# Mutations in a Nanobody Against Immunity Protein 35

The target is Immunity protein 35 from Flavobacteriales.

Target sequence: MLTEQQVIEIAEKYVKKRSAKSKYDLVILDNEAIKKPYGIIFFYNTKKYNDTRNDDDNTLLGNAPFLLENKTGNIVVFGTSKSEEYYIQEYEAGRFTNILGLNSSLE

Starting nanobody, numbered sequentially along the chain: QLQLVESGGGLVQAGGSMRLSCAASGTIEDMVTGWHRQAPGKQRELVAKIFVTVTDYDDSVKGRFTISRDNTKNTVYLQMNSLKVEDTAVYYCAARDVFLNGELYWGQGTQVTVSS

The predicted pose of the binder on its target:
């Protein structure tokens, strides 16, 4: 089982890779993470928005929150069209399948 | 893009040990890496995989096989102990970048033959 620090480090690598493929400097938002027994749900945005918290800087699209599972290191990408509570409920009910992660097929 | 080259296969007697290596042409630190095997007439099956410090093994090899990797050498290992005739297969190295739903890369395979 991954430690909290390992979970955070993996989440930071995920966001860094997304940042490198975009025109934006992306970071995990301070103090927004949701801790669960099965992992941590992270939110990210531009560094500018994280630093200013000005609504005018909150312009990013497609920055879906994601869960990092502590048993597997899997990244479960939520959506942006529903609340995070909706996606958490779907995940906990077993109706939301992971498309990124260790347990996704190496096939 | 990423190249994977397996080595270390060969003939071994049942009860013996063997270590497979998979050299990658680039960094594997951000990837899930692992080993599959395919016995004659059977489907390819996952044997072991590793990401960071998290490992997962097929039930048939638990306690006998150990996956590890060395990120500085971009190399994945499979230590196989207490080998059985049923372990006879072609062993394939695999890698995928999990952060971006990346491509699945395969090696060409190395034959492991366990004789009784």
């Amino acid at each position: 089982m991954l430690t909290e620090q390992q979970v955070i480090e993996i989440a930071e690598k995920y966001v860094k890779k997304r940042s490198a493929k975009s025109k934006y400097d992306l970071v995990i938002l301070d103090n927004e993470a949701i801790k669960k027994p099965y992992g941590i749900i992270f939110f990210y945005n531009t560094k500018k928005y994280n630093d200013t918290r000005n609504d005018d800087d909150n312009t990013l699209l497609g920055n879906a929150p994601f869960l990092l599972e502590n048993k597997t290191g899997n990244i479960v990408v939520f959506g942006t069209s529903k609340s995070e509570e909706y996606y958490i409920q779907e995940y906990e009910a077993g109706r939301f399948t992971n498309i990124l992660g260790l347990n996704s097929s190496l096939e | 893009q990423l190249q994977l080259v397996e080595s270390g296969g060969g003939l071994v007697q049942a009860g013996g040990s063997m270590r497979l290596s998979c050299a990658a042409s680039g960094t594997i630190e951000d990837m899930v890496t692992g080993w599959h095997r395919q016995a004659p007439g059977k489907q390819r099956e996952l044997v072991a995989k590793i990401f960071v410090t998290v490992t997962d093994y097929d039930d048939s090899v638990k306690g006998r096989f150990t996956i590890s990797r060395d990120n500085t050498k971009n190399t994945v290992y499979l230590q196989m102990n207490s080998l059985k005739v049923e372990d006879t297969a072609v062993y394939y190295c695999a890698a995928r970048d999990v952060f971006l739903n990346g491509e699945l890369y395969w090696g060409q395979g190395t034959q492991v033959t366990v004789s009784s």

All structures and binding effects described here come from computation rather than measurement.

## T53D and N101D

With the starting nanobody as template, T53D in CDR2 and N101D in CDR3 give a variant that is expected to be a weaker binder. Binder T53 grazes target L2 and Q6, while binder N101 rests against target L100. Both mutations introduce negative charge near a leucine, which may be unfavorable, but the variant cannot be placed reliably on the target. Neither is kept.

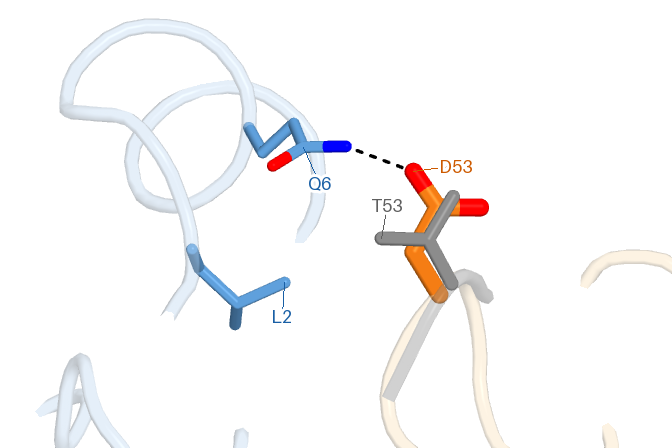
T53D is shown near target L2 and Q6, with the old side chain gray, the new one orange and target residues blue. Dashes in these pictures mark polar contacts in a single prediction; the discussion ignores those that don't recur across predictions.

## R96Q and N101L

Combining R96Q and N101L in CDR3 leaves predicted binding about the same. Binder R96 hydrogen-bonds to the backbone of target S105, whereas glutamine bonds to the backbone of target G101 and L102 and leans on L102. The new leucine gives up the asparagine's contact with target L100.

The nanobody shifts, gaining hydrogen bonds to target N103 and N74 but losing the salt bridge from its E29 to target K13. Gains and losses appear to cancel, and the template stays.

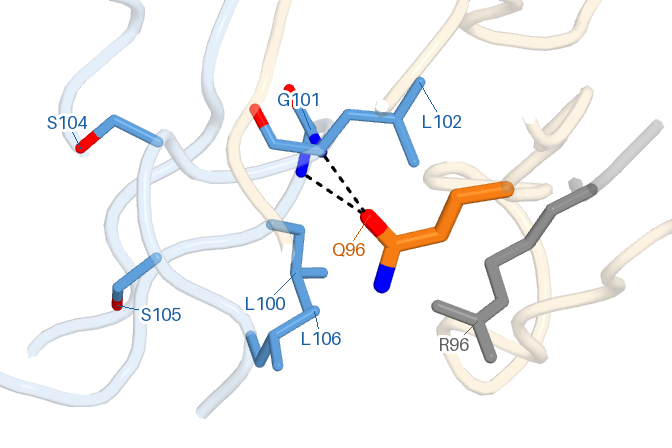
R96Q is shown with target G101, L102 and S105.

## V32M and V54A

The variant carrying V32M in CDR1 and V54A in CDR2 is expected to be a stronger binder. Binder V32 touches target L102 and L106; methionine instead lies against target G101 and L102. Alanine at position 54 retains the valine's contacts with target L2 and T72 but releases L102.

As the nanobody repositions, its framework residue L46 meets target L102 and its K49 meets target T72, while the E29 salt bridge is lost. A longer, flexible side chain paired with a smaller one may fit these target loops better, although their contributions cannot be separated here. This variant becomes the template.

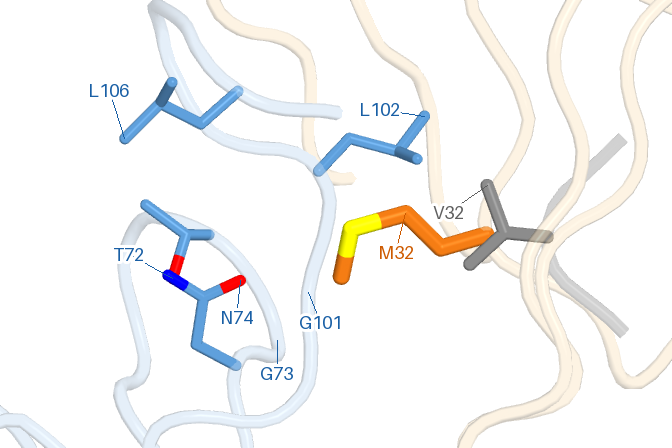
V32M is shown among target residues including G101, L102 and L106.

## M32T

On its own, M32T in CDR1 is expected to make a weaker binder. Threonine touches target L106 in place of G101 and L102. The nanobody moves, recovering its E29 salt bridge but losing the contacts of binder L46 with target L102 and binder K49 with target T72.

Threonine is short and branched like the original valine, and both meet target L106. This suggests that methionine's reach and flexibility suit the site. The template keeps M32.

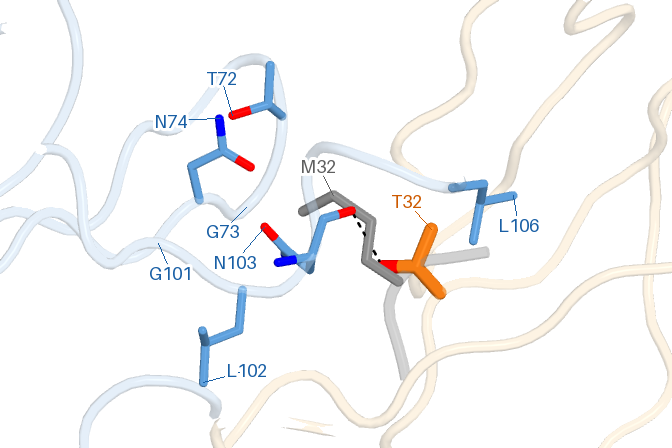
M32T is shown beside target G101, L102 and L106.

## V98N

A stronger binder is expected from the CDR3 mutation V98N. Valine makes nonpolar contact with target I75 and L100, whereas asparagine forms a hydrogen bond to the backbone of target G73. Elsewhere, binder F99 gains contact with target I75 and binder D97 forms a salt bridge with target K17, though some other packing is lost.

Glycine leaves its backbone accessible, so a short amide plausibly serves better here than a hydrocarbon that cannot hydrogen-bond. V98N joins the template.

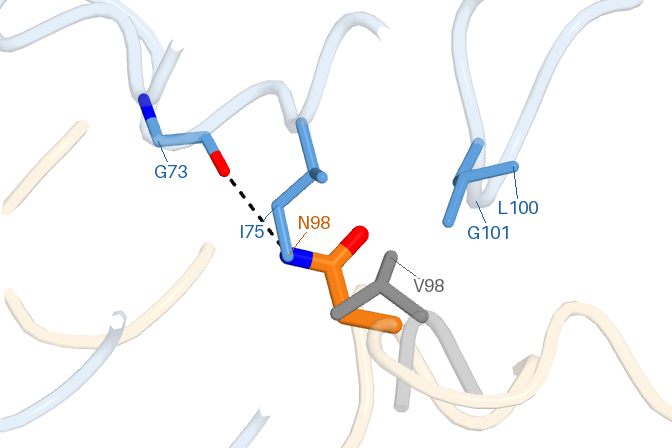
V98N is shown with target G73, I75, L100 and G101.

## G34I and F99D

Together, G34I in CDR1 and F99D in CDR3 are expected to produce a much weaker binder. Binder G34 only brushes target L102, but F99 lies against target I10, K13, Y14 and K17 on a helix and I75 on a strand.

No dependable complex emerges for the variant. Aspartate might seem a match for the lysines, yet it removes a ring that can cover their hydrocarbon stems and the neighboring nonpolar residues. Added bulk at position 34 could also contribute. Both mutations are discarded.

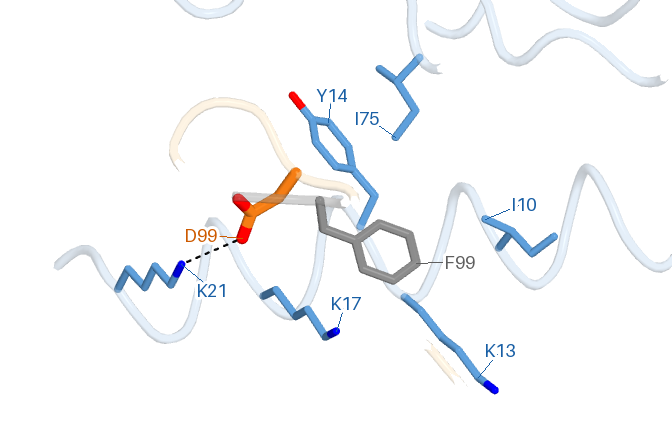
F99D is shown with target I10, K13, Y14, K17 and I75.

## F99Y and N101G

With F99Y and N101G in CDR3, the nanobody is expected to be a much stronger binder. Tyrosine preserves the ring's contacts with target I10, K13, Y14, K17 and I75. Glycine barely reaches target L100 and gives up the asparagine's hydrogen bond to the backbone of target G101. Meanwhile, binder M32 gains contact with target N74, binder T53 bonds to target Q6, and binder D97 loses its salt bridge.

These contacts do not readily explain so large a gain. The hydroxyl may suit the polar surroundings of the lysines, and glycine may let CDR3 bend more comfortably. Both mutations enter the template.

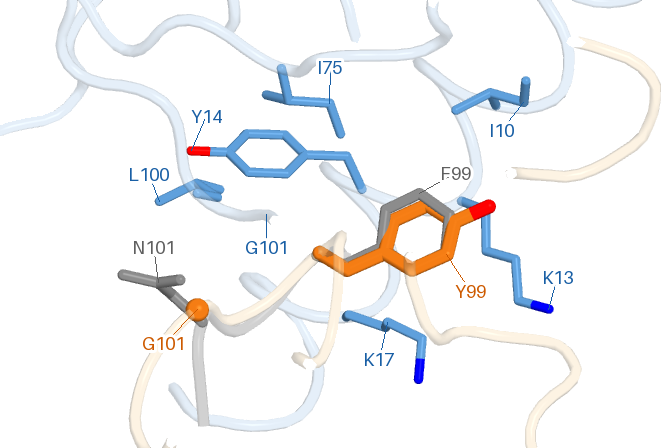
F99Y and N101G are shown with target residues including Y14, K17, I75, L100 and G101.

## F51W and R96V

F51W in CDR2 and R96V in CDR3 yield what is expected to be a far weaker binder. Binder F51 touches target I10 and G73; tryptophan stays against G73 and bonds to its backbone, but leaves I10. In this template, binder R96 hydrogen-bonds to the backbone of target L100 and G101. Valine offers only packing, against target G101 and L102.

New contacts appear elsewhere, but they apparently cannot make up for the altered ring fit, the lost arginine bonds, or both. The template is unchanged.

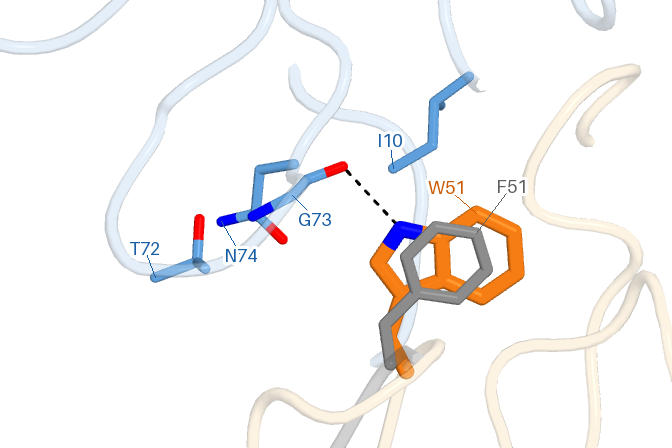
F51W is shown beside target I10, T72, G73 and N74.

## A54V and Y99F

The reversions A54V in CDR2 and Y99F in CDR3 are expected to weaken binding greatly. In the template, binder A54 sits against target L2 and T72, and Y99 covers the target helix and I75. The variant's placement is too uncertain to assign contacts. Extra bulk at position 54 or the missing hydroxyl could be responsible, and neither reversion is adopted.

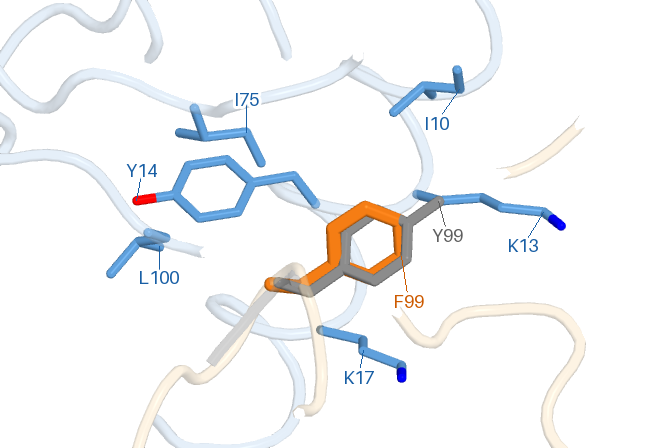
Y99F is shown with target I10, K13, Y14, K17 and I75.

## D30E and F51I

Pairing D30E in CDR1 with F51I in CDR2 is expected to give a much weaker binder. Binder D30 forms salt bridges with target K13 and K17, and F51 spans target I10 and G73.

Glutamate keeps the charge but extends it farther, while isoleucine stays nonpolar but lacks a flat face. Geometry may therefore matter at either site, though no trustworthy arrangement is available to show which. The template stands.

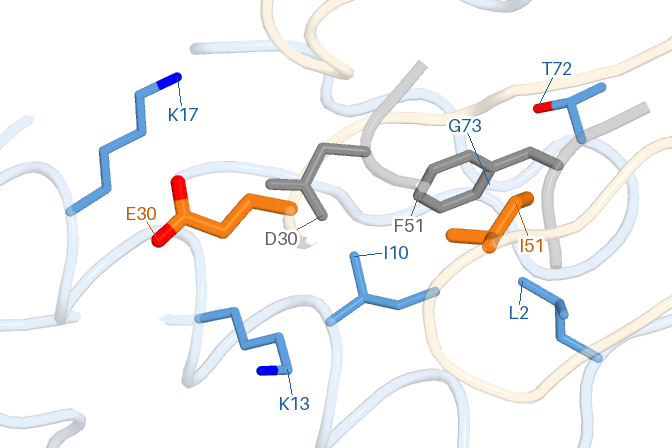
F51I and D30E are shown with target I10, K13, K17 and G73.

## Y99M

The single CDR3 mutation Y99M is expected to make a far weaker binder. Tyrosine's broad contact with the target helix and I75 gives way to a complex with no well-defined orientation. Methionine is hydrophobic, so that property alone seems insufficient: this surface probably calls for a rigid, flat ring. The template retains Y99.

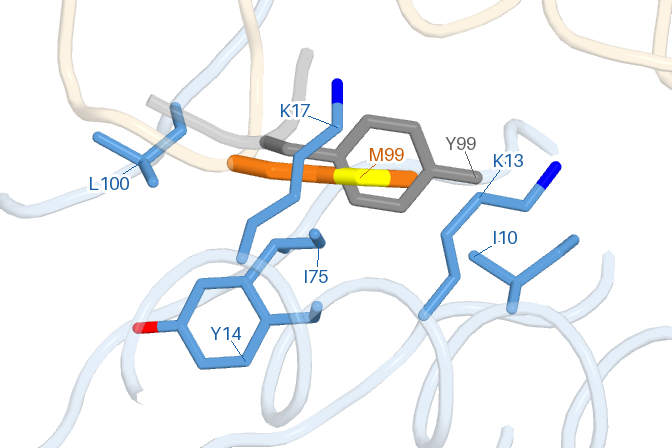
Y99M is shown among target I10, K13, Y14, K17 and I75.

## F51Y and D97N

A much weaker binder is expected when F51Y in CDR2 accompanies D97N in CDR3. Binder F51 rests on target I10 and G73, while D97 only skims target L100 in this template.

The variant's contacts cannot be established. A hydroxyl at position 51 might be crowded or buried without a partner, and removing the charge at position 97 might disturb CDR3. Neither mutation goes forward.

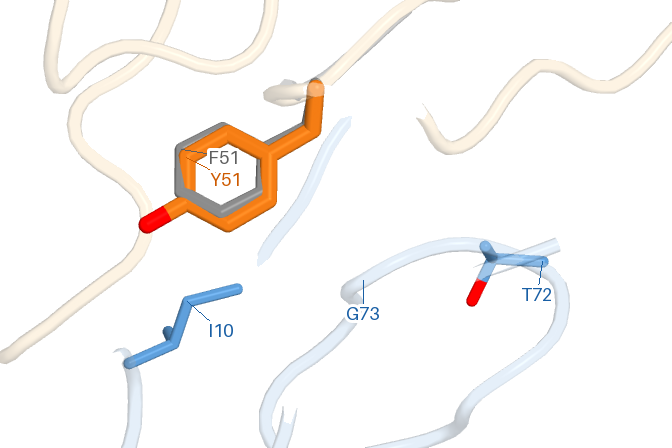
F51Y is shown near target I10, T72 and G73.

## N98V and Y99F

Restoring original CDR3 residues through N98V and Y99F sharply lowers predicted binding. Valine trades the hydrogen bond to the backbone of target G73 for contact with target I75. Phenylalanine touches the same target residues as tyrosine. Binder K49 also loses its bond to target N74, and binder D56 parts from target T72.

The result agrees with the earlier benefit of V98N, although the hydroxyl's share remains unknown. The template keeps N98 and Y99.

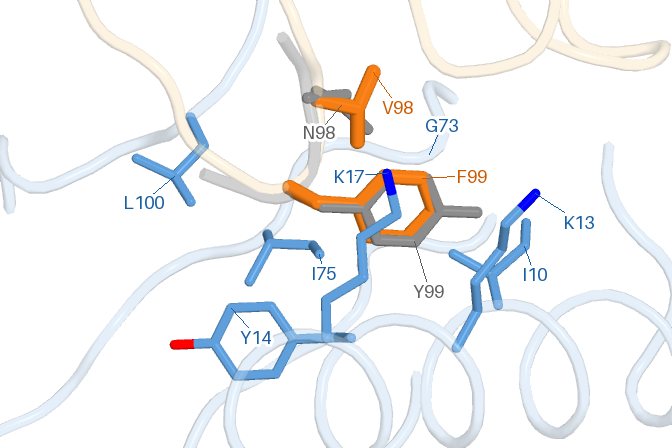
Y99F and N98V are shown with target residues including I10, Y14, G73 and I75.

## A54L and T55S

The CDR2 variant with A54L and T55S is expected to be a much weaker binder. Leucine keeps alanine's contacts with target L2 and T72 and adds target M1 and K71. Serine loses the threonine's slight contact with target K71.

The nanobody shifts, taking its M32 away from target N74 and L102 and toward L106. The larger residue at position 54 may gain local contacts at the expense of the overall fit, though T55S could play a part. Both are set aside.

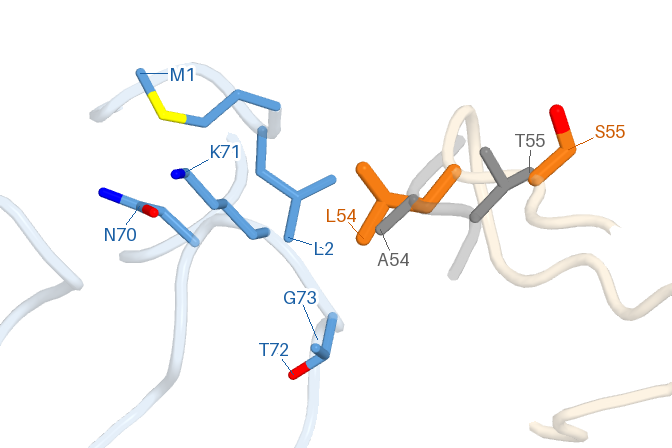
A54L and T55S are shown with target M1, L2, K71 and T72.

## N98I and G101N

Introducing N98I and G101N into CDR3 is expected to leave a far weaker binder. Isoleucine lies against target I75 and L100, as valine can, but cannot bond to the backbone of target G73. Asparagine at binder position 101 scarcely touches target L100, much like glycine. Binder Y99 also loses contact with target I75.

The pattern again suggests that position 98 benefits from a hydrogen bond, with reduced loop flexibility as another possible cost. The template is retained.

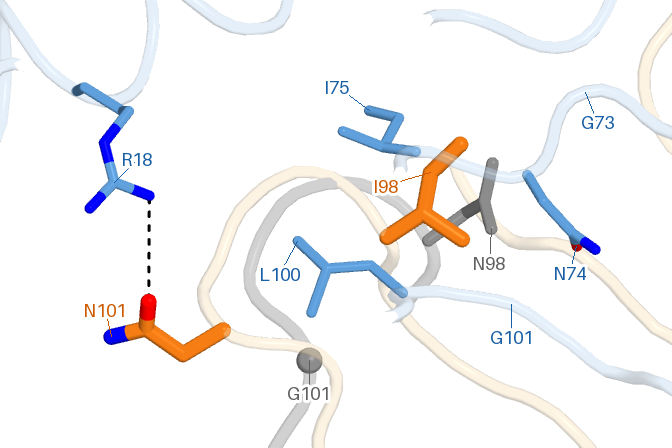
N98I and G101N are shown with target G73, I75 and L100.

## G34K and T53S

With G34K in CDR1 and T53S in CDR2, expected binding falls steeply. Where glycine grazes target L102, lysine reaches target E107 and bonds to its backbone. Serine preserves the threonine's hydrogen bond to target Q6.

The complex rearranges, and target L102 loses both its contact with binder M32 and its backbone bond to binder K49. Displacement by the bulky lysine is a plausible cause, but it is not tested alone. Neither mutation is kept.

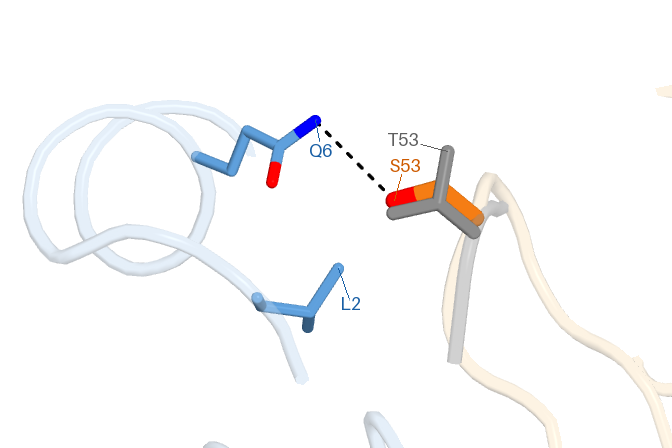
T53S is shown beside target L2 and Q6.

## M32V and N98I

M32V in CDR1 combined with N98I in CDR3 is expected to make a much weaker binder. In the template, binder M32 touches target N74 and L102, and N98 bonds to the backbone of target G73. The variant settles into no reliable binding mode. Its shorter reach at position 32 and missing amide at position 98 both echo earlier losses, and the template stays.

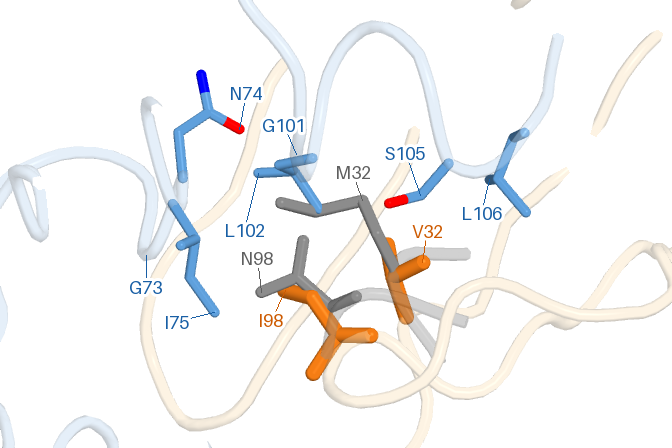
M32V and N98I are shown with target G73, N74, I75 and L102.

## The resulting design and the target's preferences

The best design carries V32M, V54A, V98N, F99Y and N101G, and is expected to be a much stronger binder than the starting nanobody. Its interface is predicted with confidence.

Final sequence: QLQLVESGGGLVQAGGSMRLSCAASGTIEDMMTGWHRQAPGKQRELVAKIFVTATDYDDSVKGRFTISRDNTKNTVYLQMNSLKVEDTAVYYCAARDNYLGGELYWGQGTQVTVSS

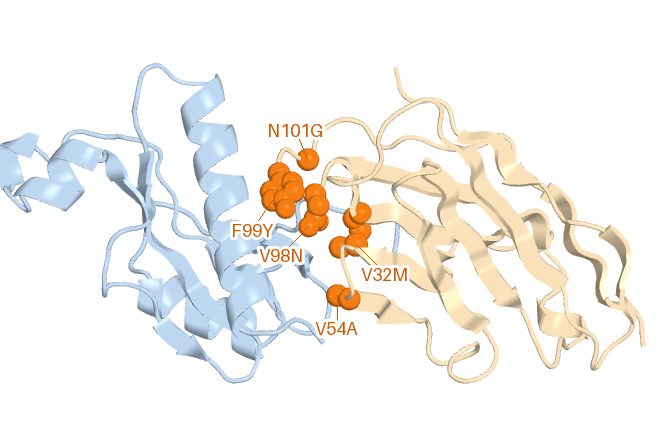
The whole final complex is shown with the target pale blue, the binder pale orange and side chains that differ from the start as orange spheres.

Against the target helix, the predictions favor an aromatic ring at binder position 99, with tyrosine in the best combination. Beside it, binder D30 pairs with target K13 and K17, and binder F51 bridges target I10 and G73. Every replacement of F51 fares poorly, although each comes with a second mutation.

Along the target's loops and strand, they favor a long, flexible nonpolar residue at binder position 32 and polar side chains that reach the backbone: binder N98 to target G73, R96 to target L100 and G101, and K49 to target L102. Single mutations support M32 and N98 directly. Binder H36, L104 and W106 add packing around target L106, but are never varied.

Small residues appear preferable at binder positions 34, 54 and 101, on evidence from paired mutations only. The predictions argue against removing the ring at 99, using short branched residues at 32, placing nonpolar ones at 98, or adding bulk that gains nearby contacts while displacing the rest of the interface.